Designing a nanobody against ribosomal protein uL22

The target was large ribosomal subunit protein uL22: MIQKNKNFATAKAKSIRVSPRKLNLVASFIRNMKVSEALVQLTFSPKRIAKIVKDCLQSAIANAENNLGLDIDRLIITKATVGKSVVMKRIMPRAKGRATRINKFFSNLYITVTEKEDN

The starting nanobody, numbered sequentially along its chain: EVQLVESGGGVVQPGGSLRLSCAASGFTFSEANMYWYRQAAGIERELIAAIFSSGTINYVDSVKGRFTISRDNSENTMYLQMNSLRAEDTGLYYCARVRIVMGSGRLIPKVVSWGQGTLVTVSS

Predicted starting complex, target first:
């Protein structure tokens, strides 16, 4: 049976040591952009988080091109979602011998790129 | 042939204003992502503002609130309105066109066209 190849590709990055809120600011920013625009914006962004998002986007593009033969020039970011992964609780020493609990967030990032139809 | 021609530079006092223009030709301007860079003496060119074909605009933090980028697709011209100028804004200002190219096995953005630059001097 010959079947139509899907027109989208996904990549995920798990256990990212950034809060879901901070990561989602960047993920929401690129949502619904052309891949070419998003790559430029992420490359020239001064934020450390932008590199993480760019690397995940590069993986989604590679999946779309190498595994599915999709046209990179027609790719749009149709999903860029963030999930909460693990909250690691830590004890931080305070001045005067007291300890304070702190939370360390880990996040998951999911990026889907979809080939748009011209017709 | 692609051409980018900057204009509007000059000498201005701190707190003053200038408006830079970038006239473009040789490509479909309305579909291009356009950028302003600046270069201070002894420093590499730095991106300061971008305007995308989608209409999206980005600024670096050092100019946000003071500079305004815009474009006029009917005149193939990009603008940079610079207000509240400071001494550290002194430098050559370039407009640039960026495209995605394959480099070292990855897709990378690359400046494919530069203007000649227009000098902005902020001094008392």
């Amino acid at each position: 049976m010959i079947q139509k190849n899907k027109n989208f590709a996904t990549a995920k990055a798990k256990s990212i040591r950034v809060s879901p809120r901070k990561l989602n600011l960047v993920a929401s920013f690129i949502r619904n952009m052309k891949v070419s625009e998003a790559l430029v914006q992420l490359t020239f962004s001064p934020k450390r988080i932008a590199k993480i998002v760019k690397d995940c986007l590069q993986s989604a593009i590679a999946n779309a091109e190498n595994n599915l033969g999709l046209d990179i020039d027609r790719l749009i970011i149709t999903k860029a979602t963030v999930g909460k992964s693990v909250v690691m609780k830590r004890i931080m020493p305070r001045a005067k011998g007291r300890a304070t609990r702190i939370n360390k967030f880990f996040s998951n990032l999911y990026i889907t790129v979809t080939e748009k139809e011209d017709n | 042939e692609v051409q980018l021609v900057e204009s509007g530079g000059g000498v201005v006092q701190p707190g003053g204003s200038l408006r830079l223009s970038c006239a473009a030709s040789g490509f479909t301007f309305s579909e291009a992502n356009m950028y302003w860079y600046r270069q201070a003496a002894g420093i590499e060119r730095e991106l300061i503002a971008a305007i995308f074909s989608s209409g999206t605009i980005n600024y670096v933090d050092s100019v946000k609130g003071r500079f305004t980028i815009s474009r006029d697709n009917s005149e193939n011209t990009m603008y940079l309105q610079m207000n509240s100028l400071r001494a550290e804004d002194t430098g050559l200002y370039y407009c640039a066109r960026v495209r995605i190219v394959m480099g070292s096995g990855r897709l990378i953005p690359k400046v494919v066209s530069w203007g000649q630059g227009t000098l902005v001097t902020v001094s008392s």

Every structure and binding outcome here came from a computed prediction rather than a measurement.

The first trial made Ile100Phe in the binder's CDR3, and the predicted interaction with the target was strengthened. The starting nanobody could not be placed reliably on the target, whereas the variant settled with Phe100 against target Ser36 and Val40. The broader aromatic ring probably covered this helical patch better than isoleucine could. This design became the current lead.

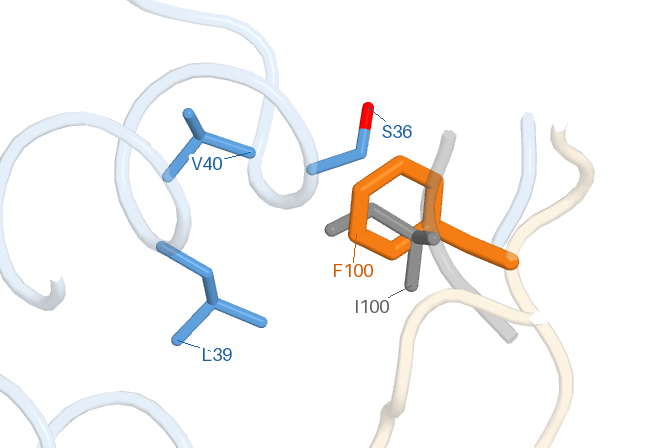
Ile100Phe, with the old side chain in gray, the new one in orange, and target Ser36, Leu39 and Val40 in blue. Each close-up shows one of several predicted models, with close polar atoms joined by dashes; the description keeps to bonds found in a majority of the models.

For Leu107Tyr, also in CDR3, the modeled complex suggested looser binding than the current lead. Leucine lay against target Leu39, Ile61 and Ile72, with a backbone hydrogen bond to Gln58. Tyrosine kept these, reached target Val35 and hydrogen-bonded to the backbone of Ile72, but binder Met102 lost touch with Ile72. The larger ring may have crowded its neighbor, and leucine stayed.

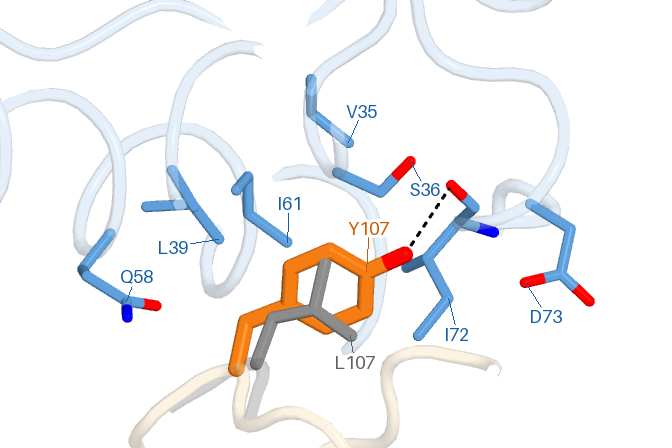
Leu107Tyr among target Val35, Leu39, Gln58, Ile61 and Ile72.

Phe100Thr was predicted to be highly detrimental to binding. With the ring gone from target Ser36 and Val40, the nanobody no longer had a well-defined position. Threonine, like the original isoleucine, branches close to the backbone, and being smaller and more polar it presumably covered the patch poorly. Phe100 was retained.

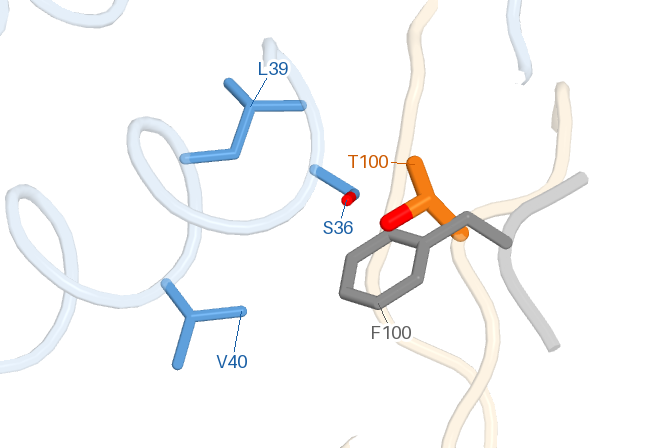
Phe100Thr beside target Ser36, Leu39 and Val40.

In the Met102Trp variant, the computed interaction was weakened. This CDR3 methionine had rested on target Ala62, Glu65 and Ile72, while tryptophan yielded no trustworthy complex. Its rigid double ring may have been too bulky for a site that accommodated a flexible chain, and the mutation was dropped.

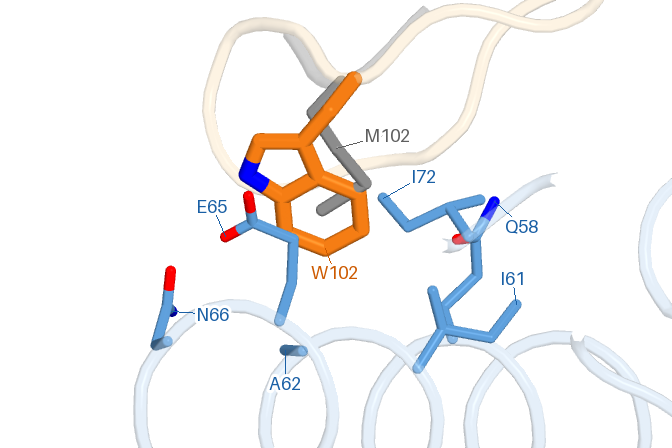
Met102Trp near target Ile61, Ala62, Glu65 and Ile72.

Modeling suggested that Met102Phe left binding essentially unchanged. Phenylalanine kept methionine's contacts and added target Ile61 and Asn66. The site apparently had room for a smaller aromatic ring, though touching more of the target brought no clear benefit. The current lead kept Met102.

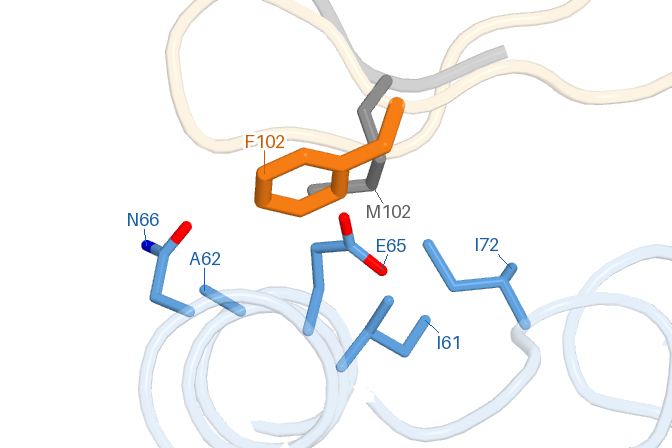
Met102Phe with target Ile61, Ala62, Glu65, Asn66 and Ile72.

Applied to CDR2, Phe52Asn was predicted to be neutral for binding. Phenylalanine had leaned on target Glu37 and Val40, whereas asparagine only grazed Glu37. The contacts did not explain why losing this packing cost so little. With nothing gained, Phe52 remained.

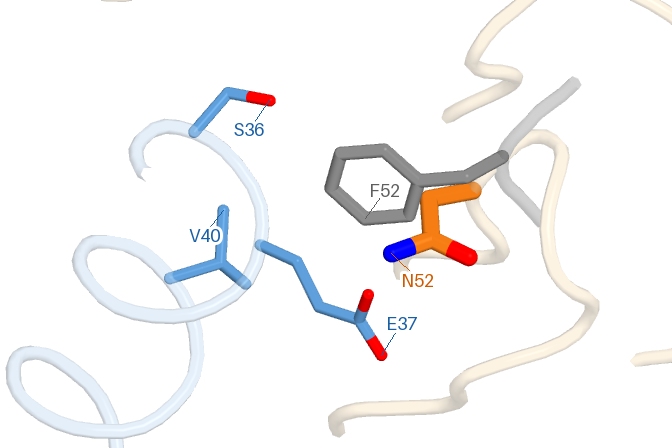
Phe52Asn alongside target Ser36, Glu37 and Val40.

With Tyr35Asn in CDR1, the predicted interaction was preserved. Tyrosine had only brushed target Val40, and asparagine made no consistent contact, so there was probably little direct interaction to lose. The mutation was not carried forward.

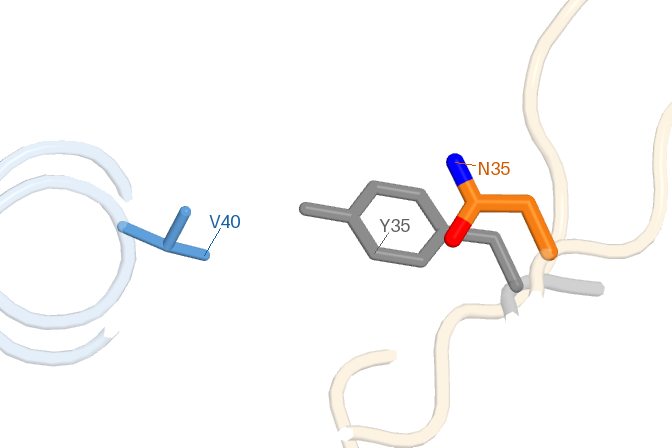
Tyr35Asn shown with target Val40.

The model of Ser54Thr, in CDR2, suggested about the same binding as the current lead. Both residues hydrogen-bonded to target Glu37. Threonine also packed against it, and binder Val60 gained contact with target Phe44. The hydroxyl shared by both side chains may have been what counted here, and serine stayed.

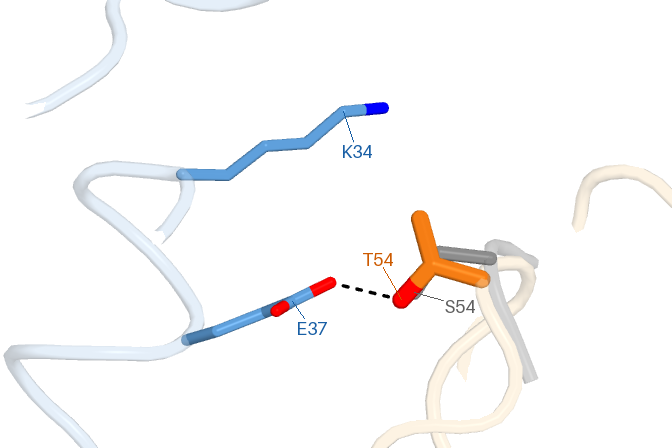
Ser54Thr near target Lys34 and Glu37.

Together, Phe100Ile and Met102Phe were predicted to be detrimental to binding. The current lead's contacts at target Ser36 and Val40, and at Ala62, Glu65 and Ile72, gave way to an uncertain placement. Since Met102Phe alone had been neutral, losing the ring at position 100 was the likelier cause. Neither mutation was kept.

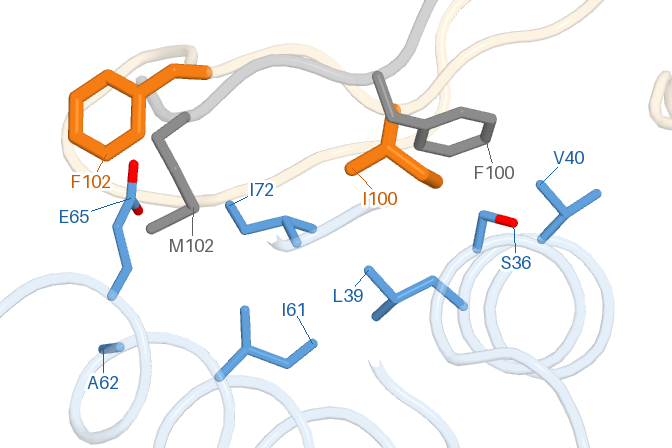
Phe100Ile and Met102Phe with target Ser36, Val40, Ala62, Glu65 and Ile72.

In the variant combining Thr56Arg and Asn58Ile in CDR2, the predicted interaction was greatly strengthened. Threonine had hydrogen-bonded to target Glu37, while arginine formed a salt bridge with it and lay against Met33. At position 58, a hydrogen bond to target Gln41 was exchanged for packing across Val40, Gln41 and Phe44. Binder Phe100 also reached target Leu39. Pairing a charge and covering a largely nonpolar patch could both have helped, but this trial could not separate them. The double mutant became the current lead.

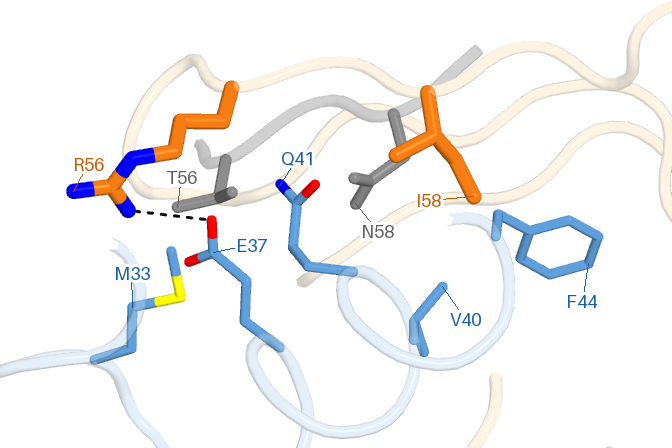
Thr56Arg and Asn58Ile with target Met33, Glu37, Val40, Gln41 and Phe44.

The modeled complex suggested that Tyr35Leu in CDR1 with Ser53Thr in CDR2 loosened binding sharply. The original residues had only skimmed target Val40 and Lys34, respectively, yet the variant had no dependable binding position. Such faint contacts did not explain the loss, and neither mutation could be singled out. Both were discarded.

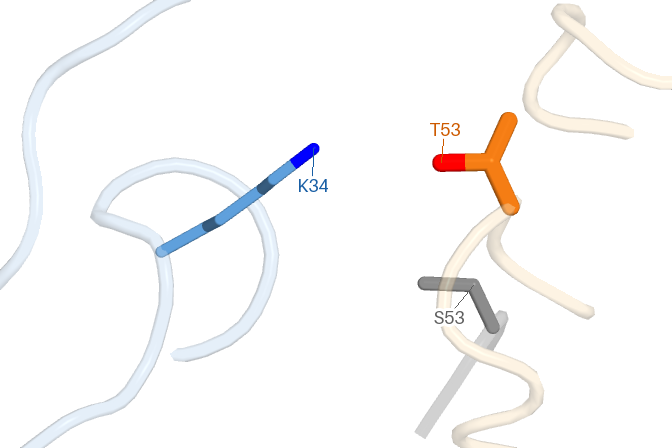
Ser53Thr shown with target Lys34.

Retried on the current lead, Met102Phe was again predicted to be neutral. As before, the ring added target Ile61 and Asn66 to methionine's contacts with Ala62, Glu65 and Ile72. Either medium-sized hydrophobic side chain seemed adequate, and methionine remained.

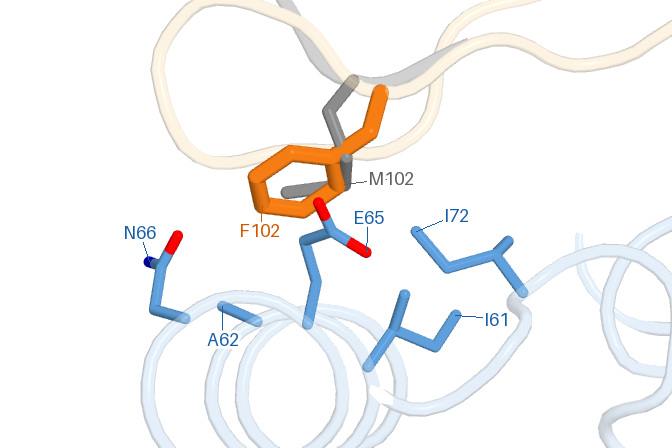
Met102Phe among target Ile61, Ala62, Glu65, Asn66 and Ile72.

In the Arg56Thr reversion, the computed interaction was weakened. Threonine still packed against target Glu37 and hydrogen-bonded to it, but the salt bridge and the Met33 contact vanished, as did binder Phe100's contact with target Leu39. This isolated a contribution from Arg56, which was kept. The loss was smaller than the earlier joint gain, suggesting that Ile58 had helped too.

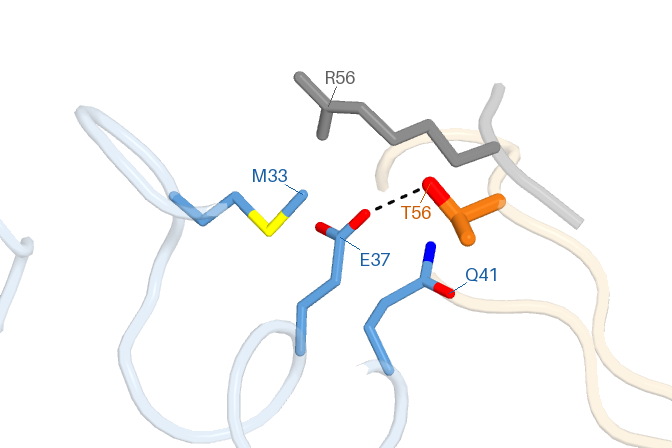
Arg56Thr beside target Met33, Glu37 and Gln41.

For Asn33Asp in CDR1, the modeled complex suggested tighter binding than the current lead. Asparagine had made only glancing contact with target Ser36 and Glu37, whereas aspartate formed a salt bridge with Lys34. The two side chains are nearly the same size, so the new negative charge was the probable reason. This variant became the current lead.

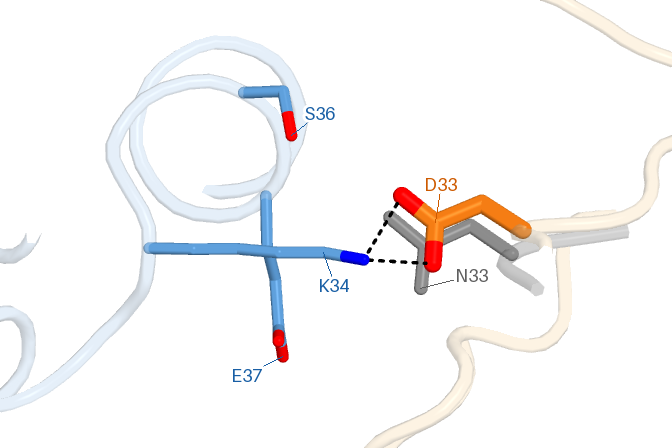
Asn33Asp near target Lys34, Ser36 and Glu37.

Applied together, Phe100Ile and Met102Val were predicted to be detrimental to binding. Isoleucine held on to target Ser36 and Leu39 but lost Val40, while valine lost Ala62 and Ile72 and scarcely reached Glu65. Binder Pro109 picked up target Val40, but binder Leu107 lost Leu39. Both smaller side chains probably left the surface less well filled, though their separate shares were unknown. Neither was adopted.

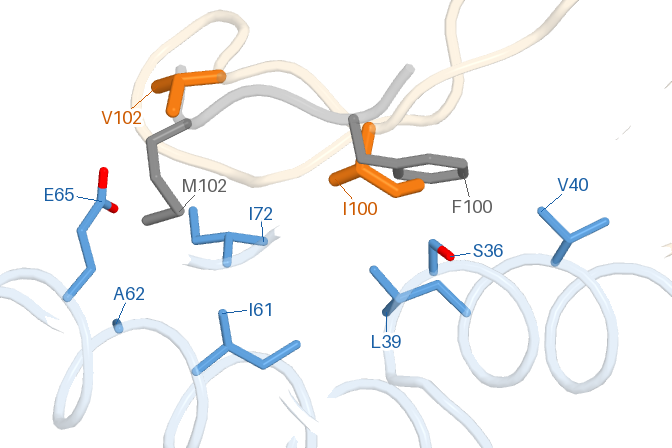
Phe100Ile and Met102Val with target Ser36, Leu39, Val40, Ala62, Glu65 and Ile72.

The best design overall carried Asn33Asp, Thr56Arg, Asn58Ile and Ile100Phe, and was predicted to bind far better than the start: EVQLVESGGGVVQPGGSLRLSCAASGFTFSEADMYWYRQAAGIERELIAAIFSSGRIIYVDSVKGRFTISRDNSENTMYLQMNSLRAEDTGLYYCARVRFVMGSGRLIPKVVSWGQGTLVTVSS

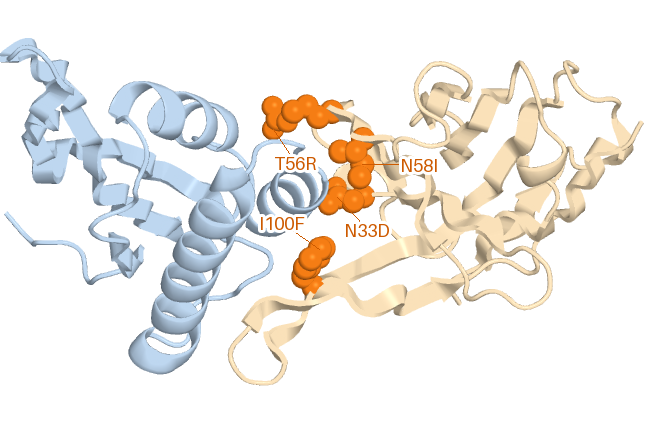
The whole final complex, with the target in pale blue, the binder in pale orange and the side chains that differ from the start as orange spheres.

Against this target, the predictions favored hydrophobic cover for the helical surface. In CDR3, that meant an aromatic Phe100 over target Ser36, Leu39 and Val40, Leu107 against Leu39, Ile61 and Ile72, and methionine or phenylalanine at position 102 over Ala62, Glu65 and Ile72. In CDR2, nonpolar Ile58 probably helped by covering target Val40 and Phe44, with framework Leu47 and Val60 also meeting Phe44.

They also favored complementary charges, with a positive Arg56 for target Glu37 and a negative Asp33 for target Lys34, accompanied by hydrogen bonds from binder Ser54 and Ser53. Binder Arg99 and Arg106 formed salt bridges with target Asp73 and Asp55, respectively, although neither was varied. Binder positions 35 and 52 each tolerated asparagine, and position 54 tolerated threonine.

The predictions argued against isoleucine or threonine at binder position 100, oversized rings such as Trp102 and Tyr107, giving up Arg56, and the pairings of Leu35 with Thr53 and Ile100 with Val102. Side chains that matched the local shape and charge were favored, while simply touching more of the target was not enough.